# Reading a Nanobody Interface, One Replacement at a Time

The target is a type II toxin-antitoxin system RelE/ParE family toxin from Cyanophyceae, and the sequence shown may be one domain of it. The binder is a nanobody.

Target sequence: MTGLIPFSIEESENFKRSFKKLRKVHGDAFVELIVEVLEDLIADQYPPNSRQEPLPGKIDLPEGWTFHKLELRFAKGASGQIRLMYLVNSEMFVITPVWIYSHEQFTKRPADADLKSVIREILDC

Starting binder sequence: EVQLVESGGGVVQPGGSLRLSCVASRIDVSLNSIAWYRQTPGNQRDWLATILPSGSKYYADSVKGRFTVSRDNAKNTVYLQMNSLRPEDTALYYCRDRGYDYWGQGTLVTVSS

Modelled complex:
């Protein structure tokens, strides 16, 4: 419930880097789509094409945080199968994109050690 | 009745600058995403830039480095600063609020020698 204050999007550095890699491949129509996805997450943090994602390894998130993965098909083939990993804090009204990638880059998801490192950097835990 | 009104278009020389304004009524620009698009005759509208409620800004690669979106909450206005204008930037420019699906009427920019 966003009542009087909408959710904010607070991009991680890793999301910025991973997004830059994909936009070099796909161009402006892709960038527009991803921005629209971020806009939609402000209104609905848990859309039907998103699921709560298993945490990497043995990591605990600080109170209020949950970890999610959203699935998109931008184009045919593995390079067009896009995944957006993000964190939500429903008490602070914050969404933090963590990593955006295609199935050409990762068959399932980035390695747990890398995900753990990125999440700990974002949440300072 | 939500209303978005664009202004600031005109005729400029290549290499020139213009600042477009999108004044909103009945919608708070600090709580909604506002985007800029442009359109040439016979073509679809091209996305250029978006500013989110948080202040985060996103740009199409075609205009990145030349165009800057910004917001003045006190005036309920979103701006598009356009620098280093090229003849290819000639178009009708629109602002849009996607949440309520409103478009302005557009402001014409002509870049011509």
């Amino acid at each position: 419930m966003t009542g009087l204050i909408p959710f904010s999007i607070e991009e991680s550095e890793n999301f910025k880097r991973s997004f830059k890699k994909l936009r070099k491949v796909h161009g402006d129509a892709f960038v527009e789509l991803i921005v629209e996805v971020l806009e939609d997450l402000i209104a609905d943090q848990y859309p039907p094409n998103s699921r709560q994602e298993p945490l990497p390894g043995k990591i605990d998130l600080p109170e209020g945080w949950t970890f999610h993965k959203l699935e998109l098909r931008f184009a045919k083939g593995a390079s067009g199968q896009i995944r957006l990993m993000y964190l939500v804090n429903s008490e602070m009204f914050v969404i933090t994109p963590v990593w955006i990638y295609s199935h050409e880059q990762f068959t399932k998801r980035p390695a747990d050690a890398d995900l753990k490192s990125v999440i700990r950097e974002i949440l300072d835990c | 009745e939500v209303q978005l009104v664009e202004s600031g278009g005109g005729v400029v020389q290549p290499g020139g600058s213009l600042r477009l304004s999108c004044v909103a009524s009945r919608i708070d620009v600090s709580l909604n995403s506002i985007a800029w698009y442009r359109q040439t005759p016979g073509n679809q509208r091209d996305w250029l830039a978006t500013i989110l409620p948080s202040g985060s800004k996103y740009y199409a690669d075609s205009v990145k480095g030349r165009f800057t979106v910004s917001r003045d909450n006190a005036k309920n206005t979103v701006y598009l600063q356009m620098n280093s204008l090229r003849p290819e930037d000639t178009a009708l420019y629109y602002c849009r609020d996607r949440g309520y699906d409103y478009w302005g009427q557009g402001t014409l920019v002509t870049v011509s020698s």

Numbering is sequential along each chain, so the binder's numbers need not match standard antibody schemes.

The site on the target is mostly helical. It mixes hydrophobic residues (Val31, Val35, Leu38, Ile42) with acids (Asp28, Glu32, Glu36, Glu39, Asp40) and one base, Arg23. A strand adds Ser8 and Ile9, and loops add Pro6, Phe7 and Glu11. The binder meets this surface with its three CDR loops and part of its framework.

Every structure and every outcome below comes from computation, not from an experiment, and any of them may be mistaken. Each candidate is built from the running best and compared with it.

## 1. Phenylalanine in place of Arg98

With phenylalanine in place of Arg98, in the binder's CDR3, the candidate underperforms the starting design in silico by a wide margin. The original arginine packs against the target's Glu36 and forms salt bridges with Glu39 and Asp40. Phenylalanine still touches all three acids, and the binder's Ser33 gains a hydrogen bond to Glu39. The likely problem is charge: a neutral ring cannot pair with acids. Arg98 stays.

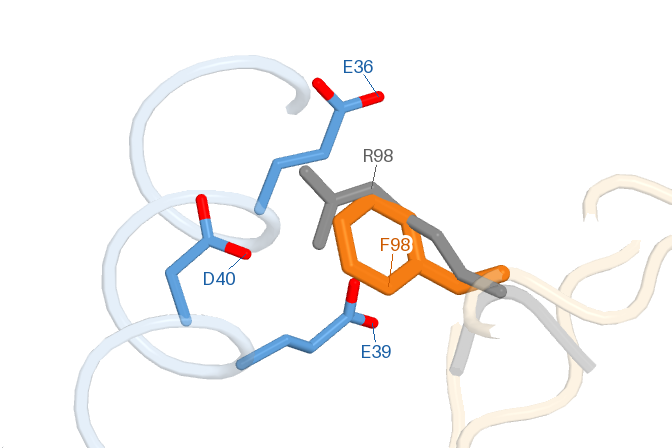
Close-up of phenylalanine in place of Arg98, with the old side chain in gray, the new one in orange and the target's Glu36, Glu39 and Asp40 in blue. The close-ups each come from a single predicted structure, whose polar contacts are dashed; the text goes by what most predictions agree on, which may be fewer bonds.

## 2. Glutamine in place of Tyr59

Glutamine in place of Tyr59, in CDR2, is a better predicted binder. Residue 59 holds the target's Arg23 through a backbone hydrogen bond, which survives the replacement. What changes is nearby: the binder's Lys64 no longer sits close to Arg23, a pairing of like charges. Easing that repulsion may help, though the contacts offer only a thin explanation. Gln59 is carried forward in the new running best.

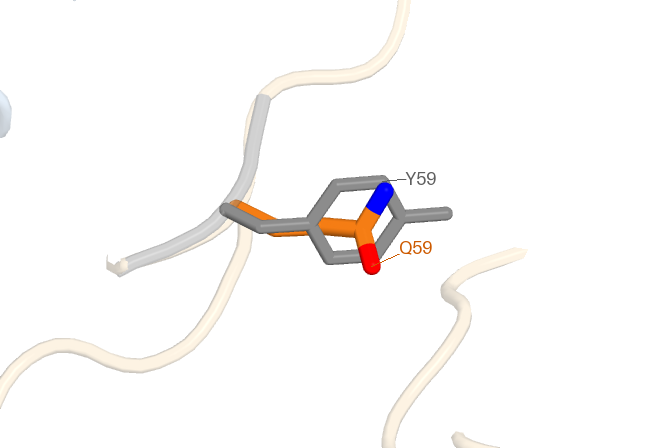
Close-up of glutamine in place of Tyr59, where no target residue is close enough to be drawn.

## 3. Leucine in place of Tyr58

Leucine in place of Tyr58, also in CDR2, is predicted to destabilize the complex severely. The tyrosine hydrogen-bonds to the target's Glu11 and packs against Glu11, Val35 and Leu38. The leucine version has no reliably predicted placement, so its own contacts cannot be read. Leucine is hydrophobic enough for Val35 and Leu38, but it lacks both the hydroxyl and the aromatic ring, a plausible source of the loss. Tyr58 stays.

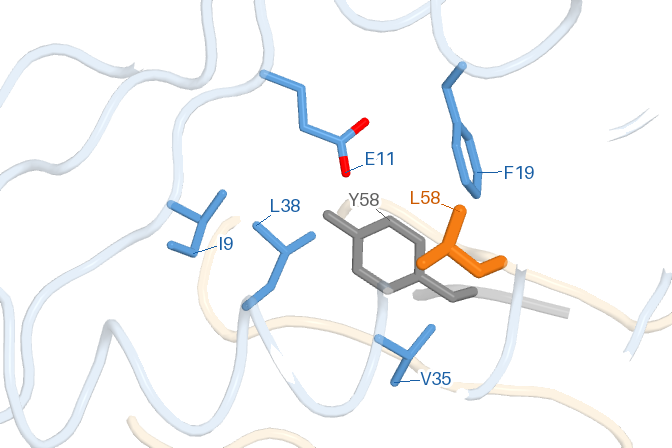
Close-up of leucine in place of Tyr58, with the target's Ile9, Glu11, Phe19, Val35 and Leu38.

## 4. Lysine in place of Arg98

The next candidate puts lysine in place of Arg98, and computed binding goes down, though less drastically than with phenylalanine. In the running best, Arg98 forms salt bridges with Glu36, Glu39 and Asp40. Lysine packs on both glutamates but keeps a salt bridge only with Asp40, while the binder's Arg96 picks up one with Glu36. Positive charge alone therefore seems insufficient; arginine probably serves this cluster of acids better because it pairs with more of them. The running best is unchanged.

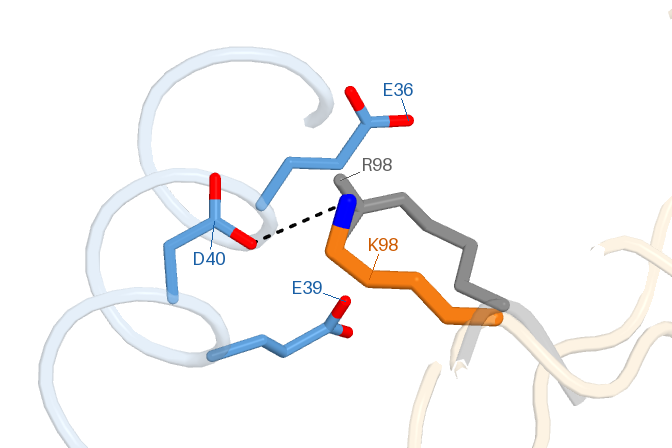
Close-up of lysine in place of Arg98, with the target's Glu36, Glu39 and Asp40.

## 5. Phenylalanine in place of Tyr58, tryptophan in place of Gln59

Together, phenylalanine in place of Tyr58 and tryptophan in place of Gln59 make a poorer predicted binder. Phenylalanine keeps the packing on Glu11, Val35 and Leu38 but loses the hydrogen bond to Glu11. Tryptophan keeps the backbone hydrogen bond to Arg23. Elsewhere, the binder's Ser62 loses its hydrogen bond to Asp28. The missing hydroxyl at position 58 may contribute, but the pair was tried only together, so the blame cannot be divided. Neither replacement is kept.

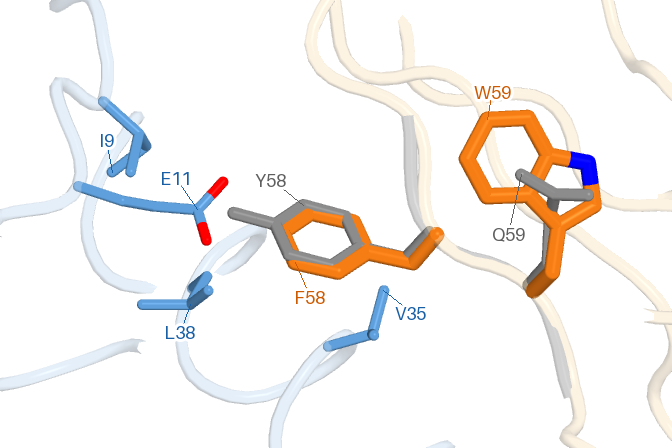
Close-up of phenylalanine in place of Tyr58 and tryptophan in place of Gln59, with the target's Ile9, Glu11, Val35 and Leu38.

## 6. Arginine in place of Leu52

For arginine in place of Leu52, in CDR2, the model returns a large predicted loss. The leucine packs against the target's Ile9, Glu39 and Ile42. No trustworthy position emerges for the arginine, so its contacts stay unknown. Glu39 might seem to invite a positive charge, yet the two isoleucines offer it nothing, and burying charge beside them is a likely cost. Leu52 stays.

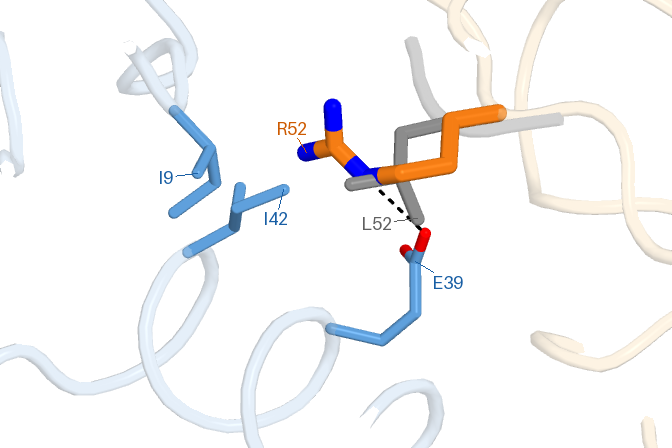
Close-up of arginine in place of Leu52, with the target's Ile9, Glu39 and Ile42.

## 7. Leucine in place of Arg98

Leucine in place of Arg98 underperforms the running best in silico, again by a wide margin. All three salt bridges vanish, and leucine packs only on Glu39. There is some compensation: Ser33 hydrogen-bonds to Glu39 through both backbone and side chain, and Ser56 gains a hydrogen bond to Glu11. Against that, Trp47 loses its packing on Val35, and Leu52 its packing on Glu39. An uncharged side chain among acids probably explains much of the deficit. Arg98 stays.

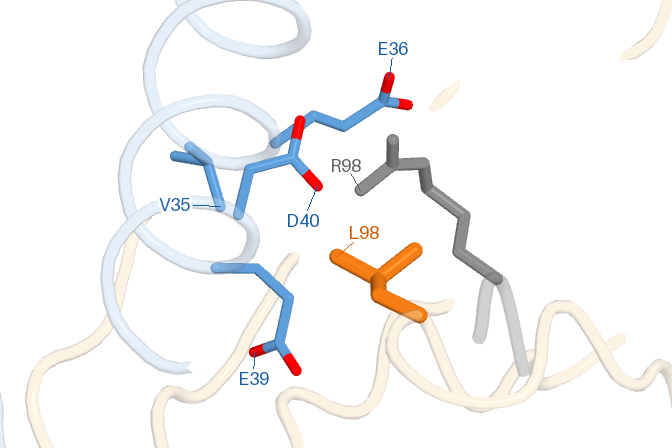
Close-up of leucine in place of Arg98, with the target's Val35, Glu36, Glu39 and Asp40.

## 8. Tyrosine in place of Ser33, leucine in place of Thr50

This candidate carries tyrosine in place of Ser33, in CDR1, and leucine in place of Thr50, in CDR2; computed binding goes down sharply. In the running best, Ser33 packs on Glu39 and Thr50 on Val35, both small side chains at the contact surface. Neither new side chain is placed dependably. Both are larger than what they replace, so crowding is a reasonable suspicion, but the data cannot say which one does the harm. Both are dropped.

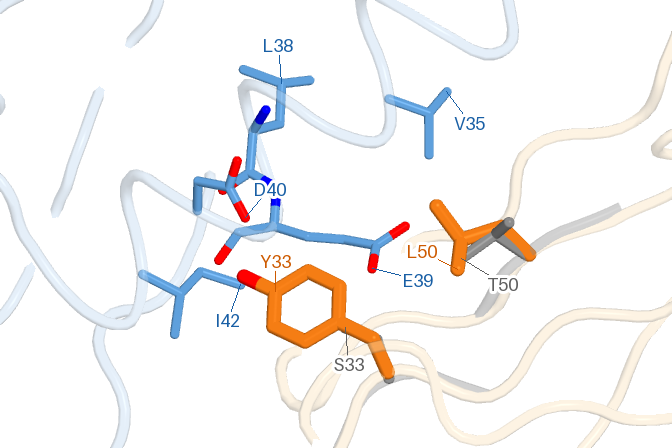
Close-up of tyrosine in place of Ser33 and leucine in place of Thr50, with the variant laid onto the earlier design's pose and the target's Val35, Leu38, Glu39, Asp40 and Ile42 drawn.

## 9. Phenylalanine in place of Thr50, lysine in place of Ser54

Phenylalanine in place of Thr50 combined with lysine in place of Ser54, both in CDR2, is predicted to destabilize the complex strongly. On paper the contacts grow. Phenylalanine reaches Val35, Glu36 and Glu39, and lysine packs on Pro6 as well as Ser8. Ser33 gains a hydrogen bond to Glu39, and the side chain of Arg98 gains one to the backbone of Glu36. One loss stands out: Trp47 no longer packs on Val35, perhaps because the larger phenylalanine displaces it. The two effects remain tangled, and neither replacement is kept.

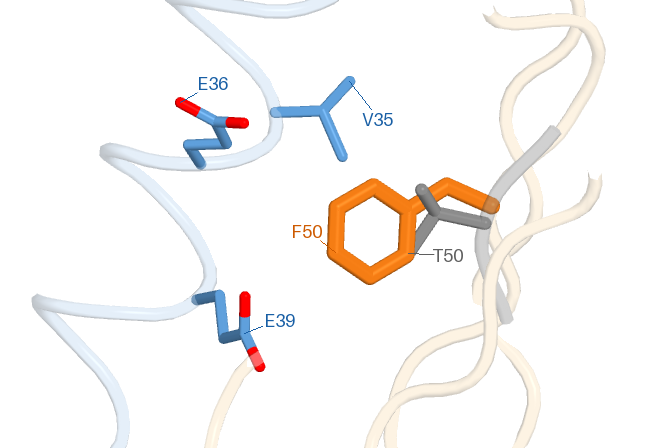
Close-up of phenylalanine in place of Thr50, with the target's Val35, Glu36 and Glu39.

## 10. Aspartate in place of Ser54

Aspartate in place of Ser54 brings a predicted gain. The serine only packs on the target's Ser8; aspartate keeps that contact and adds a hydrogen bond from its side chain to the backbone of Ile9. Other contacts fade: Leu31 leaves Pro6, Leu52 leaves Ile9, and Ser56 gives up its own hydrogen bond to the Ile9 backbone. The new polar contact may outweigh these losses. Asp54 joins Gln59 in the running best.

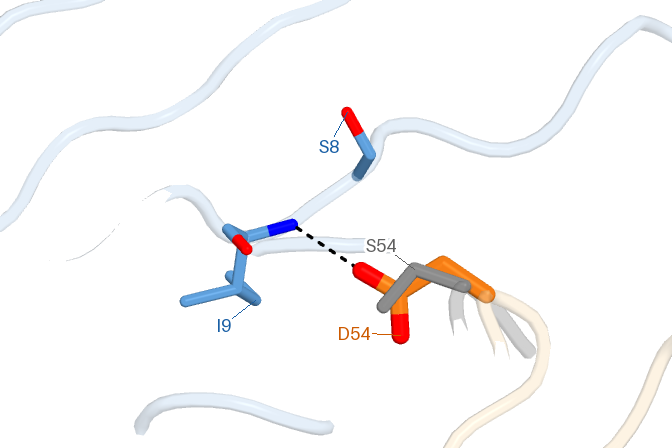
Close-up of aspartate in place of Ser54, with the target's Ser8 and Ile9.

## 11. Tyrosine in place of Arg98

Tyrosine in place of Arg98 proves a far poorer predicted binder. The arginine it removes packs on Glu36 and forms salt bridges with Glu36, Glu39 and Asp40. The tyrosine's position is too uncertain to interpret. Although its hydroxyl is polar, tyrosine is normally neutral, so it cannot replace the charge pairing, which fits the results with phenylalanine and leucine. Arg98 stays.

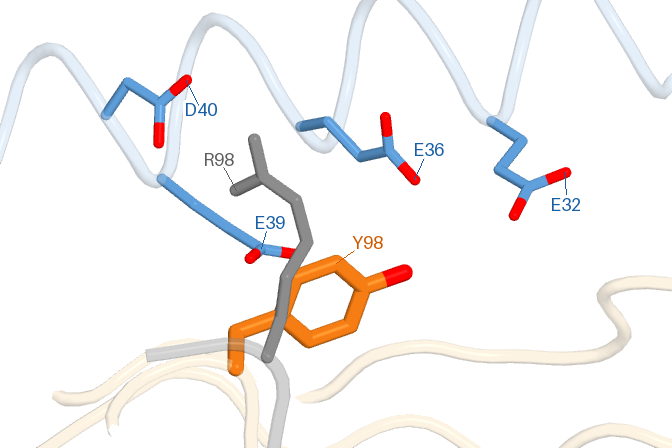
Close-up of tyrosine in place of Arg98, with the variant laid onto the earlier design's pose and the target's Glu32, Glu36, Glu39 and Asp40 drawn.

## 12. Arginine in place of Tyr58

With arginine in place of Tyr58, the model again predicts a large loss. Tyr58 still hydrogen-bonds to Glu11 and packs on Glu11, Val35 and Leu38. Arginine could in principle pair with Glu11, but the prediction does not settle on a placement for it. A charged chain is a poor substitute for an aromatic ring beside Val35 and Leu38, which may be why the opposite charge does not rescue it. Tyr58 stays.

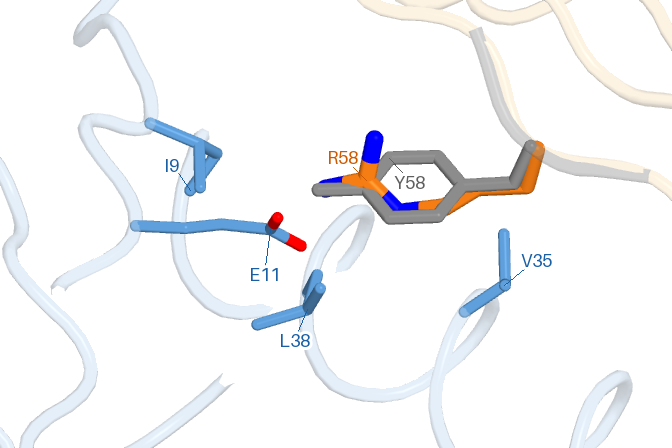
Close-up of arginine in place of Tyr58, with the variant laid onto the earlier design's pose and the target's Ile9, Glu11, Val35 and Leu38 drawn.

## 13. Tyrosine in place of Leu52

Tyrosine in place of Leu52 underperforms in silico by a large margin. In the running best, Leu52 packs on Glu39 and Ile42. Tyrosine touches more: Ile9, Val35, Leu38, Glu39 and Ile42, plus a hydrogen bond from its side chain to the backbone of Val35. The contacts therefore do not explain the result. Its greater bulk might impose a cost that a contact list misses. Leu52 stays.

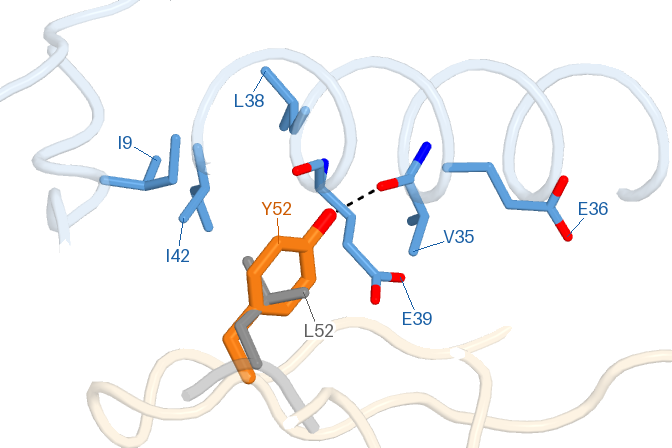
Close-up of tyrosine in place of Leu52, with the target's Ile9, Val35, Glu36, Leu38, Glu39 and Ile42.

## 14. Alanine in place of Leu52

Alanine in place of Leu52 is also predicted to destabilize the complex badly. Alanine makes no lasting contact with the target. Ser33 gains a hydrogen bond to Glu39, but Asp54 loses both its packing on Ser8 and its hydrogen bond to the Ile9 backbone, and Tyr58 loses its hydrogen bond to Glu11. Alanine is probably too small to fill leucine's place. The running best is unchanged.

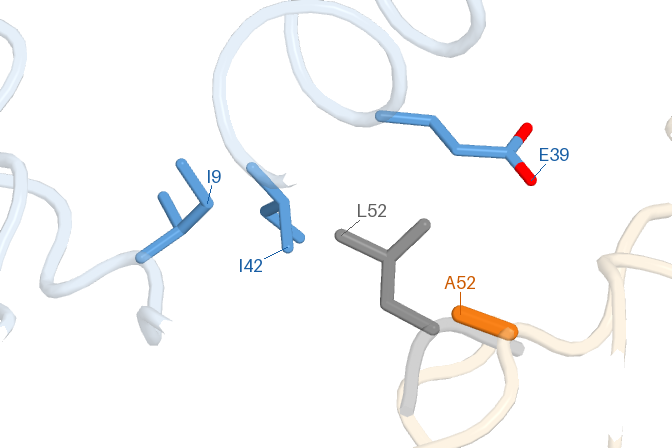
Close-up of alanine in place of Leu52, with the target's Ile9, Glu39 and Ile42.

## 15. Isoleucine in place of Pro53, tyrosine in place of Arg98

Isoleucine in place of Pro53, in CDR2, together with tyrosine in place of Arg98, sends computed binding down steeply. The binder is also modelled in a different pose. Pro53 had packed on Pro6; isoleucine now packs on Ala113 and Asp114, with a backbone hydrogen bond to Asp114. Tyrosine packs on Ser117, Arg120 and Glu121, with a backbone hydrogen bond to Arg120 and a side-chain one to Glu121. Losing the arginine's charge may loosen the original pose, but this pair cannot show what isoleucine does alone. Both are dropped.

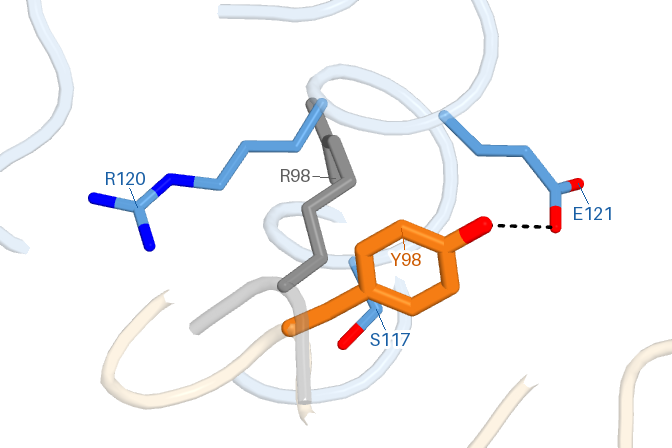
Close-up of tyrosine in place of Arg98, with the old binder laid onto the new pose and the target's Ser117, Arg120 and Glu121 drawn.

## 16. Isoleucine in place of Pro53, lysine in place of Gly99

Isoleucine in place of Pro53 returns, now with lysine in place of Gly99 in CDR3, and this candidate outperforms the running best in silico. Isoleucine packs on Pro6 and also on Ile42, a natural hydrophobic match. Lysine makes only marginal contact with Glu39, where glycine had no lasting contact, and Leu52 gains packing on Leu38. The added hydrophobic contact may matter most, but the two replacements were not separated. Both Ile53 and Lys99 are carried forward, alongside Gln59 and Asp54.

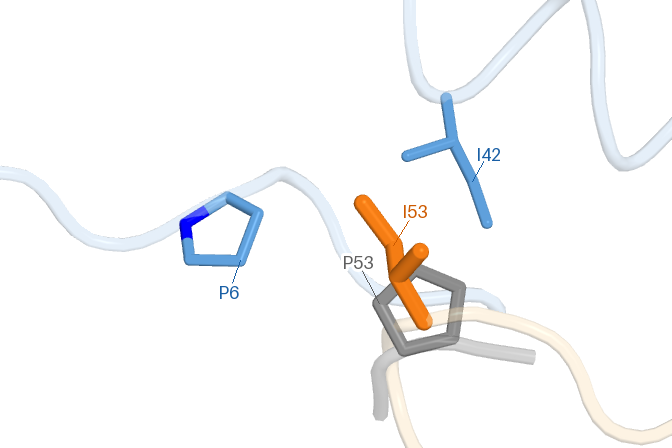
Close-up of isoleucine in place of Pro53, with the target's Pro6 and Ile42.

## 17. Threonine in place of Ser33

Threonine in place of Ser33 leaves the prediction essentially level with the running best. Serine packs on Glu39; threonine does too, and adds a hydrogen bond to it. Meanwhile Ile53 loses its packing on Pro6. One small gain and one small loss may roughly cancel. The running best keeps Ser33.

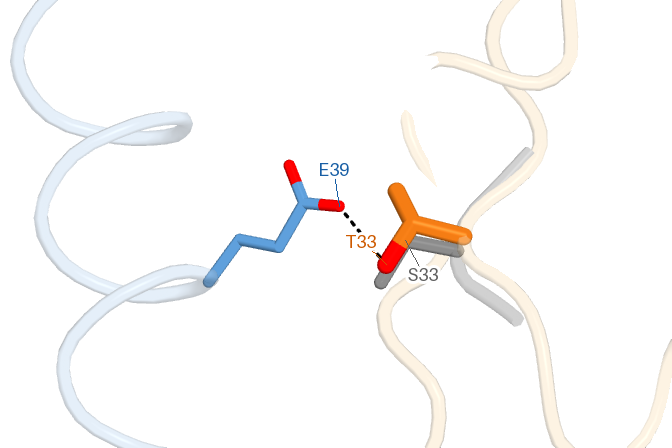
Close-up of threonine in place of Ser33, with the target's Glu39.

## The best design and what this target wants

The overall best is the candidate from section 16, carrying Gln59, Asp54, Ile53 and Lys99. It is a far better predicted binder than the starting design.

Best binder sequence: EVQLVESGGGVVQPGGSLRLSCVASRIDVSLNSIAWYRQTPGNQRDWLATILIDGSKYQADSVKGRFTVSRDNAKNTVYLQMNSLRPEDTALYYCRDRKYDYWGQGTLVTVSS

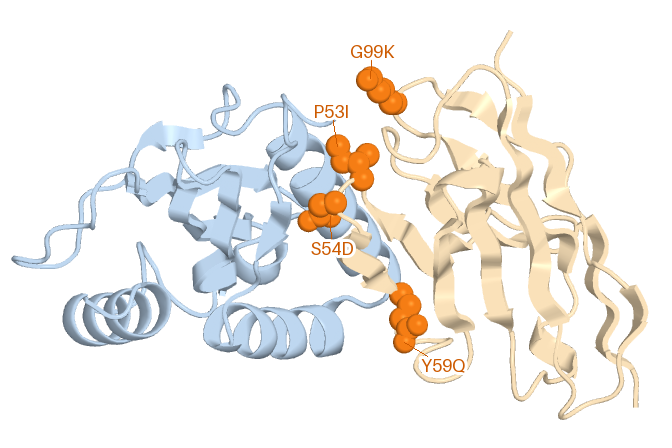
The whole final complex, with the target in pale blue, the binder in pale orange and the side chains that differ from the start as orange spheres.

The predictions favor an arginine at position 98, facing Glu36, Glu39 and Asp40. Lysine is a weaker stand-in, and the neutral side chains tried there all fare much worse. At position 58 they favor tyrosine, which combines an aromatic ring for Val35 and Leu38 with a hydrogen bond to Glu11. At position 52 they favor leucine: alanine, tyrosine and arginine each bring a large predicted loss.

Aspartate suits position 54, where it reaches the Ile9 backbone, and glutamine suits position 59, for reasons the contacts barely reveal. Isoleucine at 53 looks promising beside Pro6 and Ile42, but its only favorable result came with Lys99. Small side chains at 33 and 50 seem prudent, since the bulky ones tried were unfavorable, though always in pairs. Serine and threonine are about equal at 33.

Some contacts were never varied, so their importance is untested: Tyr37 with Glu32, Trp47 with Val31, Glu32 and Val35, and Asp61 with Arg23. Overall, the predictions favor positive charge facing the acidic cluster and well-fitted hydrophobic or aromatic groups beside the aliphatic residues. They advise against neutral replacements for Arg98, and against assuming that more contacts mean better binding.